Scientist: The site on this YlbF family regulator from Bacillus is mostly helical, with oily side chains interspersed among glutamates and glutamines. How does an antibody Fv cover the oily parts without stranding the polar groups away from water?

The target is: MKALLEQGPALETIIRGSREYQLLRKLAAEINADPAARQLIEDFRSIHHLLQEKQIRGENLSPADIQKLQVLESGLMQNPKTASYLQAEEQIFQAIQELNMMLARPMDEIYSGV

The starting Fv is: VH: QVQLQESGPGLVKPSETLSLTCTVSGFYHPRYSIHWVRQAPGKGLEWLGVIIPYGWTVYNTPFTSRLTISVDTSKNQFSLKLSSVTAADTAVYYCARSFFTPIDHWGQGTLVTVSS VL: EIVLTQSPDFQSVTPKEKVTITCRASQSVGKNLHWYQQKPDQSPKLLIKHANQLASGIPSRFSGSGSGTDFTLTINSLEAEDAATYYCQQYKKYPLTFGQGTKLEIK

Folding the sequences together gives this model.
């Protein structure tokens, strides 16, 4: 297994050099310098934290909470900086998921039998 | 290569429960909302409900007593159950995803006929 | 519930002509109004998002305009493949609602 882990630094370098990662870093800096865009991201994180906490505690989600999420999602997609940030982030997550699926194939073949 | 695929029985008897599965691939579904939409033959689109991140559901008002939407995260599967069906529930059923506000990808749909 | 009313219900059109479809909302939806194309025996396909933004892979002959309660979908030079039913859909407020549809046929 050490040989597998030795490939990790190369994969990290590829991610850091990717167009999507470079764009994500640039947009994160631009969002942080833009109070309106920063507030949208902060509010979005806060509502997602609330959704997660209520799920864990078994509480109900109010109609006001749902409406707030819809307004924030619309705002994020209408702001060019936050929309581009979320799109670049999704492309990276998708690539990582595809890599995980490839790495899991040997075990999946064992589980499906011979 | 975002994919959503509906499956389930094409024929359901009146008063029984319609049960459908939406299998998803090509995206990390916990970050997305999954909608169910139906279309009666020759009619328009009717939104049934949605499951959003962390498993929260919102149902269209006429369906609140009969509709259950759920997810099995380990199987990449979303489920729709509609109880006490009648002939009026005969339709093509779609699952669809949204990332934020627009629904951007749809399954191919599956026809469910409610008949004695 | 936000009701969306499309006009016309049906239109027979000649290729290369400009086609205009309207959608009127019963209350303001801001720009949370989206357009879908559904060809016969196919699933709906996102065409225009947020009233005026072209979805990925959609030809530039399609455009959208409007805000609040009055919205327009325009096809600037109709092609035979555009024969379909078109739906507006609002995502401002649950329950999400669709217009009744506009069917376009080619003469």
């Amino acid at each position: 297994m050490k040989a597998l882990l030795e490939q990790g630094p190369a994969l990290e370098t590829i991610i850091r050099g990717s167009r999507e990662y470079q764009l994500l870093r640039k947009l994160a800096a631009e969002i942080n310098a833009d109070p309106a865009a920063r507030q949208l991201i902060e509010d979005f994180r806060s509502i997602h934290h609330l959704l997660q906490e209520k799920q864990i505690r078994g509480e109900n989600l109010s109609p006001a909470d749902i409406q707030k999420l819809q307004v924030l999602e619309s705002g994020l997609m209408q702001n060019p900086k936050t929309a581009s940030y979320l799109q670049a982030e999704e492309q990276i997550f998708q690539a990582i998921q595809e890599l995980n699926m490839m790495l899991a194939r040997p075990m999946d073949e064992i589980y499906s039998g011979v | 290569q975002v994919q959503l695929q509906e499956s389930g029985p094409g024929l359901v008897k009146p008063s029984e429960t319609l049960s459908l599965t939406c299998t998803v691939s090509g995206f990390y579904h916990p970050r997305y909302s999954i909608h169910w939409v139906r279309q009666a033959p020759g009619k328009g689109l009717e939104w049934l409900g949605v499951i959003i991140p962390y498993g929260w559901t919102v149902y269209n008002t006429p369906f609140t007593s009969r509709l259950t939407i759920s997810v099995d995260t380990s199987k990449n599967q979303f489920s729709l159950k509609l109880s006490s069906v009648t002939a009026a529930d005969t339709a093509v059923y779609y699952c669809a995803r949204s990332f934020f506000t627009p629904i951007d990808h749809w399954g191919q749909g599956t026809l469910v006929t409610v008949s004695s | 519930e936000i009701v969306l009313t499309q006009s016309p219900d049906f239109q027979s059109v000649t290729p290369k002509e400009k086609v205009t479809i309207t959608c009127r909302a019963s209350q303001s939806v801001g720009k949370n109004l989206h357009w879908y194309q559904q060809k016969p025996d196919q699933s709906p396909k996102l065409l225009i998002k947020h009233a005026n933004q072209l979805a990925s892979g959609i030809p530039s002959r399609f455009s959208g305009s409007g805000s609040g309660t009055d919205f327009t979908l325009t096809i600037n030079s109709l092609e035979a493949e555009d024969a379909a039913t078109y739906y507006c859909q609002q995502y401002k407020k649950y329950p999400l609602t669709f217009g009744q549809g506009t069917k376009l046929e080619i003469k």

Colleague: Every structure and binding effect we discuss is a computed prediction rather than a measurement. Numbering is sequential along each chain, with no antibody scheme. Binder residues carry VH or VL, and the others belong to the target. The starting Fv is the current lead until a mutant beats it.

Scientist: What happens with VH Y54N plus VL K92P?

Colleague: VH Y54 lies against H48, L51, Q52 and Q55, with a backbone hydrogen bond to Q55, while VL K92 grazes Q67 and Q70. The pair is predicted to impair binding severely. No reliable pose emerges. Losing the ring's broad surface may be costly, but proline could also distort its loop.

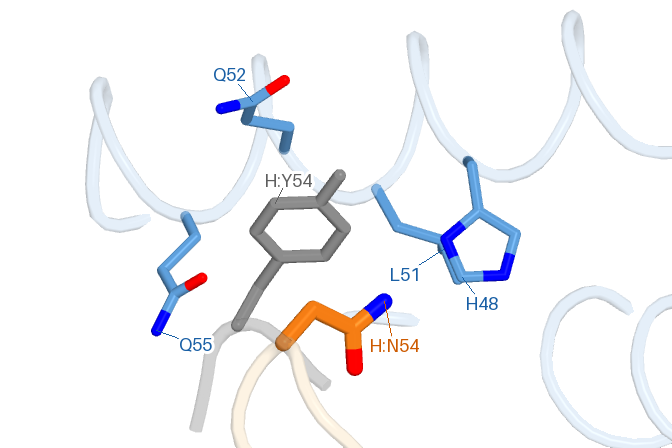
VH Y54N is shown near H48, L51, Q52 and Q55, with the old side chain gray, the new one orange and target residues blue. Each close-up shows one of several predicted models, with close polar atoms joined by dashes; some don't hold up in repeat predictions, and the text doesn't count them.

Scientist: And VH R31K with VH F99L?

Colleague: VH R31 forms a salt bridge with E89 and rests on F93; VH F99 brushes L86. This mutant is predicted to impair binding. Neither replacement holds a steady contact, so conserving charge and oiliness seems insufficient, though the two effects cannot be separated.

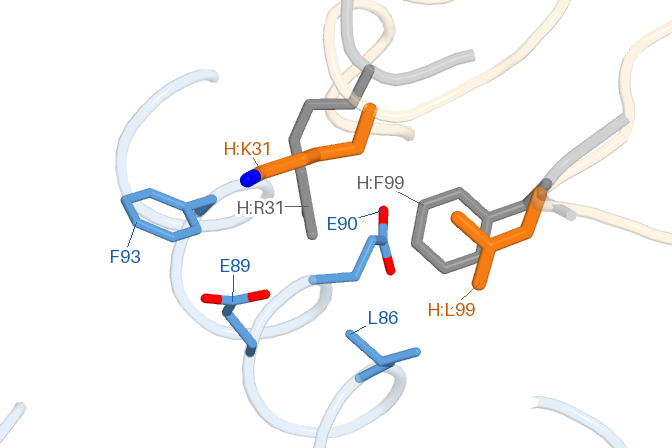
VH R31K and VH F99L appear with L86, E89, E90 and F93.

Scientist: What about VL Y94S?

Colleague: That CDR-L3 tyrosine leans on I66 and Q70. Serine is predicted to impair binding. The complex has no dependable pose, but serine is probably too short to cover the same surface.

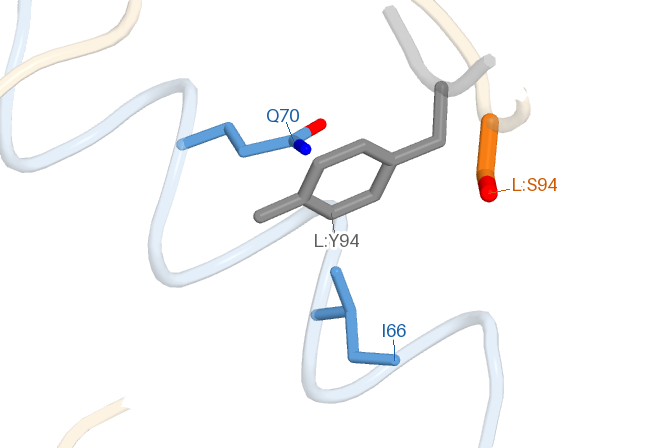
VL Y94S is drawn beside I66 and Q70.

Scientist: How about VH W56L with VL K92Q?

Colleague: VH W56, in CDR-H2, contacts L51, K54, Q55, N60 and L61 and hydrogen-bonds to the L51 backbone. VL K92 skims Q67 and Q70. Together the edits are predicted to impair binding greatly. The placement is uncertain, and losing the broad indole is a plausible but unisolated cause.

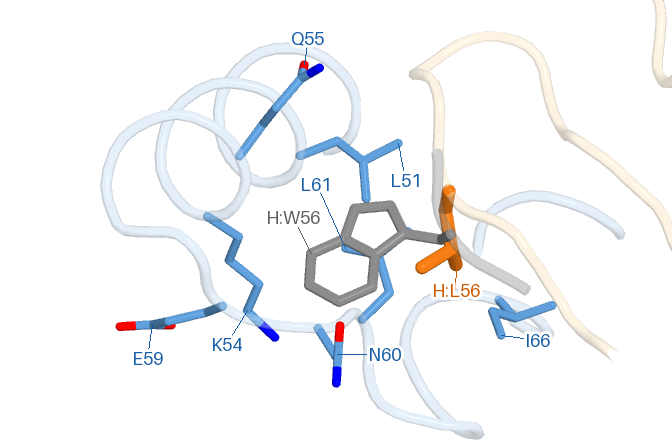
VH W56L sits among L51, K54, Q55, N60 and L61.

Scientist: What does VH F100R do?

Colleague: This CDR-H3 phenylalanine nestles against F44, E73, M77 and L86. Arginine is predicted to impair binding. It reaches the same residues, and hydrogen bonds to Q70 and Q94 appear elsewhere, while VH W56 loses its bond to L51. A charge probably suits this largely oily patch poorly, despite nearby E73.

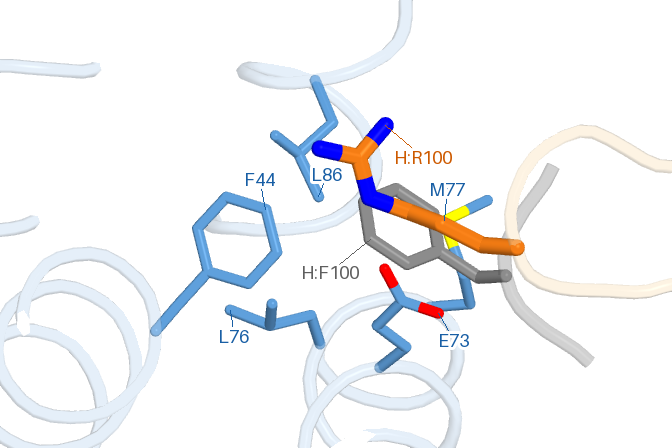
VH F100R is shown with F44, E73, M77 and L86.

Scientist: And VH P53D together with VH Y54W?

Colleague: VH P53 touches H48, and VH Y54 follows the helix from H48 to Q55. The prediction is a large impairment of binding. Without a trustworthy pose, I can only suggest that replacing proline alters CDR-H2 or that tryptophan is too bulky.

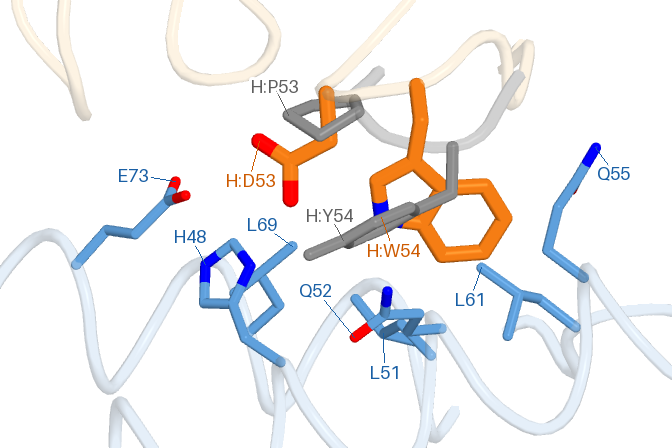
VH P53D and VH Y54W appear near H48, L51, Q52 and Q55.

Scientist: What of VH V58W?

Colleague: The valine, in CDR-H2, contacts I66. Predicted binding stays about the same, so the edit is not kept. Tryptophan adds P63, and contacts form elsewhere, but VH Y54 loses its backbone bond to Q55. These changes may cancel.

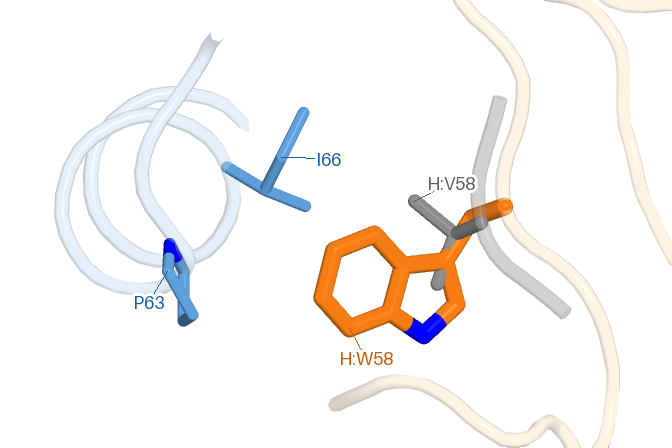
VH V58W is drawn with P63 and I66.

Scientist: And VH Y28W?

Colleague: This CDR-H1 tyrosine only grazes Q97. The edit is predicted to leave binding essentially unchanged and is set aside. Tryptophan lies more fully against Q97, but covering a polar side chain probably earns little.

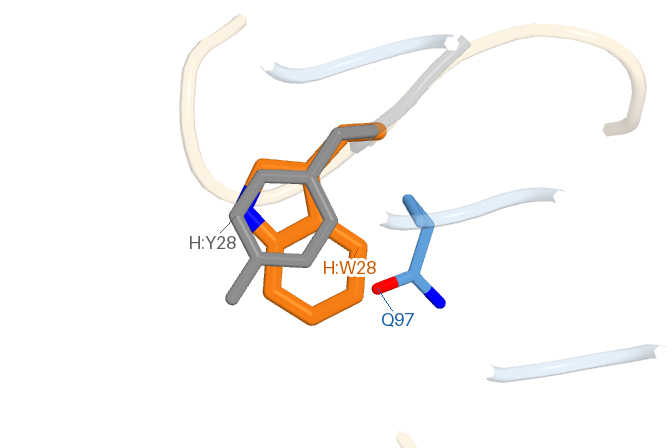
VH Y28W is shown beside Q97.

Scientist: How does VH R31V fare?

Colleague: The arginine pairs with E89 and touches F93. Little change in binding is predicted, and the current lead stands. Valine makes no lasting contact and VH Y54 loses its bond to Q55, but VH R97 gains a salt bridge with E90 and VH F99 settles onto L86. The E89 bridge therefore looks replaceable.

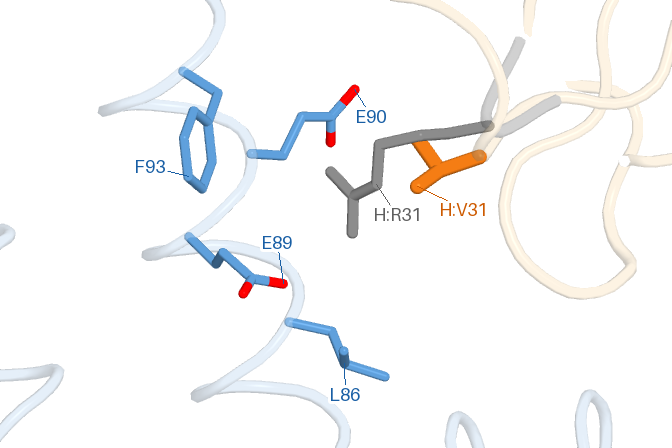
VH R31V appears with L86, E89, E90 and F93.

Scientist: Suppose VH takes Y54F, W56F, F99Y and F100T together?

Colleague: VH Y54 and VH W56 cover the region from H48 to L61. VH F99 brushes L86, and VH F100 meets F44, E73, M77 and L86. Binding is predicted to be about level, so none carries forward. The pose shifts, with both new phenylalanines keeping most of the old contacts. VH Y99 takes up E73 and M77, and VH T100 meets E73 and S74. The neighboring ring may partly replace the one removed.

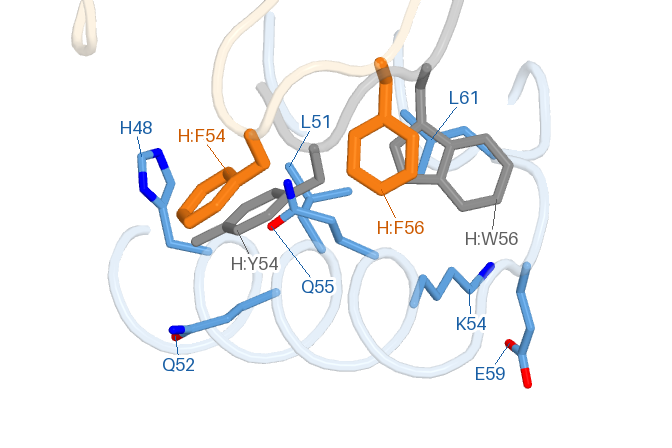
VH Y54F and VH W56F are shown with H48, L51, Q52, K54, Q55 and L61.

Scientist: What about VH Y54V plus VH F100K?

Colleague: The old rings rest on the H48 to Q55 stretch and the patch around F44, respectively. These edits are predicted to impair binding. Valine hardly reaches L51 and Q55, and VH W56 loses L51 and K54. Lysine forms a salt bridge with E73 but gives up F44 and L86. The ion pair apparently cannot repay the lost packing.

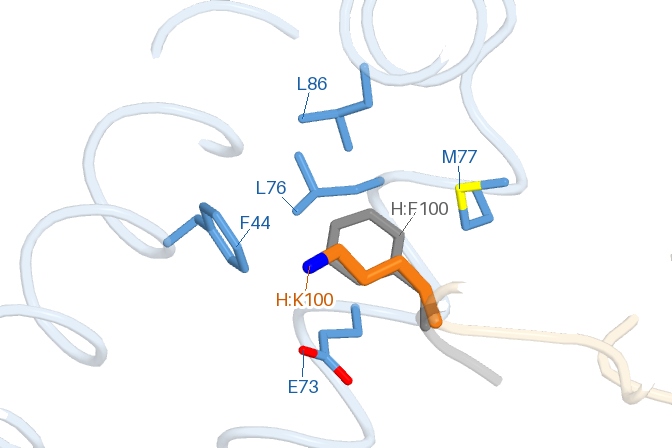
VH F100K is drawn among F44, E73, M77 and L86.

Scientist: And VL Y94F?

Colleague: The tyrosine sits against I66 and Q70. Removing its hydroxyl is predicted to impair binding sharply. No convincing pose results. The hydroxyl may matter, but the contacts do not explain why phenylalanine fares worse than serine.

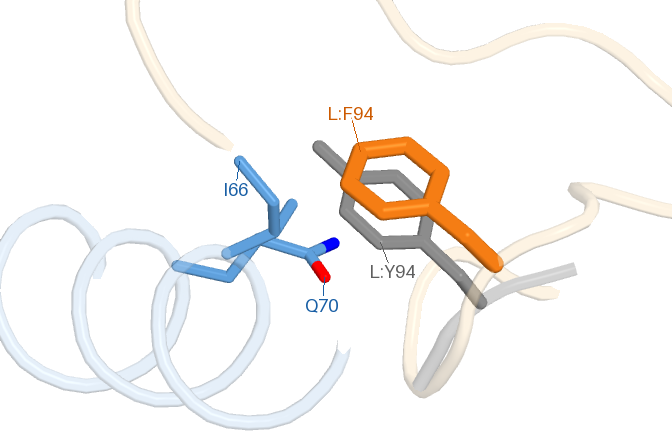
VL Y94F appears next to I66 and Q70.

Scientist: What comes of VH W56E with VH T101L?

Colleague: The tryptophan spans L51, K54, Q55, N60 and L61, while the CDR-H3 threonine just reaches S74. Impaired binding is predicted. Glutamate keeps only N60 and L61, bonding to the latter's backbone, and leucine contacts E73, S74 and M77. Uncovering the helix around L51 probably outweighs those gains.

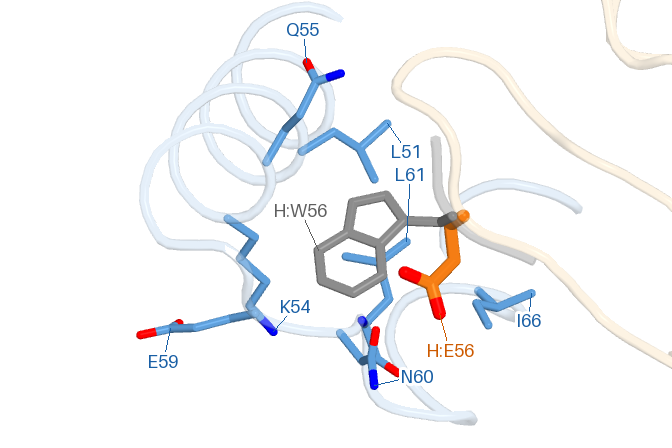
VH W56E is shown near L51, K54, Q55, N60 and L61.

Scientist: How about VH D104S with VL H50L?

Colleague: VH D104, in CDR-H3, has no stable target contact, and VL H50, in CDR-L2, skims M77. The pair is predicted to improve binding and becomes the current lead. Leucine presses against M77, while serine makes no steady contact. VH R31 moves from F93 to F44 and H48, and VH H29 picks up F93. Matching leucine to oily methionine plausibly helps, though removing the aspartate could contribute indirectly.

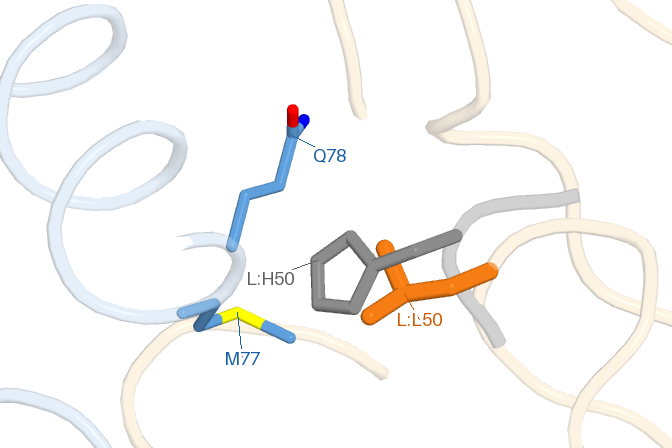
VL H50L is drawn with M77 and Q78.

Scientist: On that lead, what do VH F100W and VL L50G do?

Colleague: VH F100 now contacts F44, E73, L76, M77 and L86, and VL L50 covers M77. The mutant is predicted to impair binding. Tryptophan retains only L76 and L86, while glycine merely grazes Q78. Both positions let go of M77, which may account for the decline.

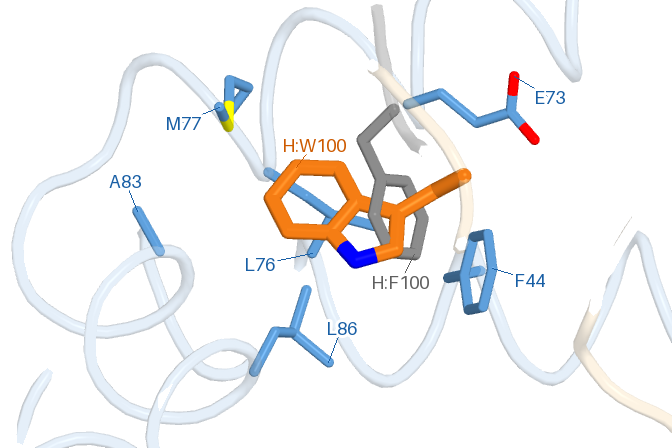
VH F100W appears among F44, E73, L76, M77 and L86.

Scientist: And VH R31Y?

Colleague: In the current lead, the arginine lies on F44 and H48 and pairs with E89. Tyrosine is predicted to improve binding, and it is carried forward. It keeps F44 and H48 without the salt bridge, suggesting that a ring suits these aromatic neighbors better than a flexible, charged chain.

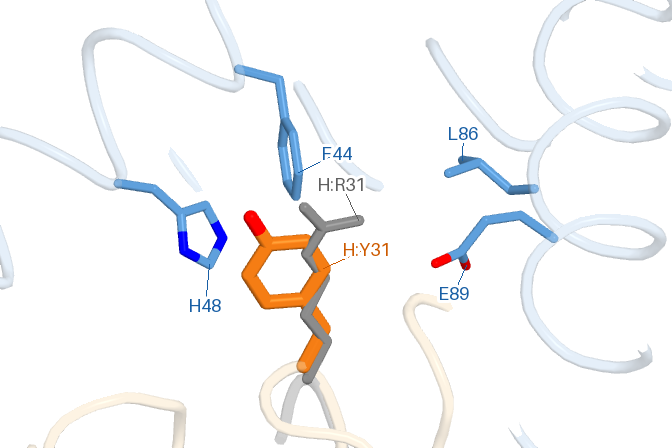
VH R31Y is shown with F44, H48, L86 and E89.

Scientist: What about VH W56I plus VL K93S?

Colleague: The tryptophan still bonds to the L51 backbone and touches L51, K54, Q55, N60 and L61. VL K93, in CDR-L3, brushes Q67 and Q70. This combination is predicted to impair binding. Isoleucine holds only L51 and L61, and serine skims Q70. A branched side chain probably lacks a ring's reach here.

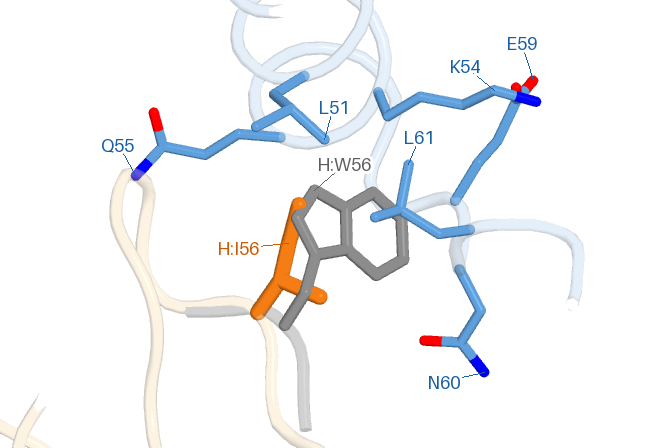
VH W56I sits beside L51, K54, Q55, N60 and L61.

Scientist: And VH Y32H, VH W56F and VH P102G with VL K93N?

Colleague: VH Y32 touches and hydrogen-bonds to E90, and VH W56 spans the L51 to L61 surface. VH P102 has no steady contact, and VL K93 grazes Q67 and Q70. Together they are predicted to improve binding, making this mutant the current lead. Histidine preserves the E90 interactions, and phenylalanine keeps L51, K54, Q55 and L61 without the indole's hydrogen bond. Glycine has no firm contact, and asparagine brushes Q70. Elsewhere, backbone bonds form to Q55 and Q97 and VH F99 reaches M77, while contacts with I66, E89 and F93 are lost. The loops may settle differently, but no single edit can take the credit.

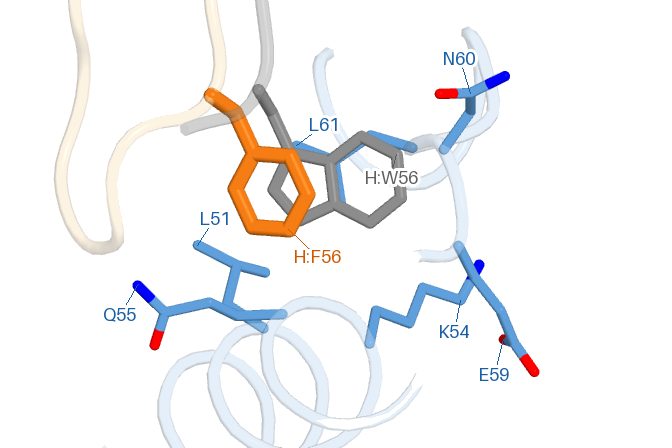
VH W56F is drawn with L51, K54, Q55, N60 and L61.

Scientist: Which design is best overall?

Colleague: That one, which is predicted to improve binding greatly over the start. It carries R31Y, Y32H, W56F, P102G and D104S in VH, with H50L and K93N in VL.

Its sequence is: VH: QVQLQESGPGLVKPSETLSLTCTVSGFYHPYHSIHWVRQAPGKGLEWLGVIIPYGFTVYNTPFTSRLTISVDTSKNQFSLKLSSVTAADTAVYYCARSFFTGISHWGQGTLVTVSS VL: EIVLTQSPDFQSVTPKEKVTITCRASQSVGKNLHWYQQKPDQSPKLLIKLANQLASGIPSRFSGSGSGTDFTLTINSLEAEDAATYYCQQYKNYPLTFGQGTKLEIK

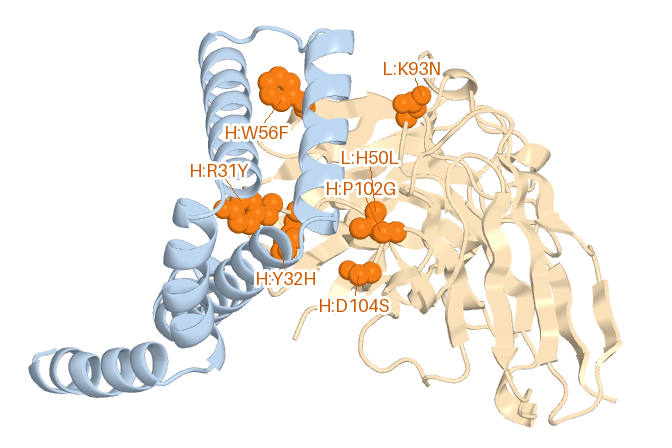
The whole final complex shows the target in pale blue and the binder in pale orange, with side chains that differ from the start as orange spheres.

Scientist: So what does this target want from a binder?

Colleague: The predictions favor aromatic rings spread along its helices: VH Y31 on F44 and H48, VH Y54 from H48 to Q55, and phenylalanine or tryptophan at VH 56 between L51 and L61. They also favor nonpolar cover around M77 and L86, supplied by VH F99, VH F100 and VL L50, and tyrosine at VL 94 against I66 and Q70. Polar partners serve the glutamates in the final model, where VH H32 and VH R97 engage E90 and VH Y31 hydrogen-bonds to E89.

They argue against a positive charge at VH 100 and against serine or phenylalanine at VL 94. Nonaromatic residues at VH 54 or VH 56 also look unfavorable, though that evidence comes from combined edits. Bulk alone is a poor guide, since no mutant introducing tryptophan is predicted to improve binding. The favored design fits each ring to its patch and avoids trading that packing for a salt bridge.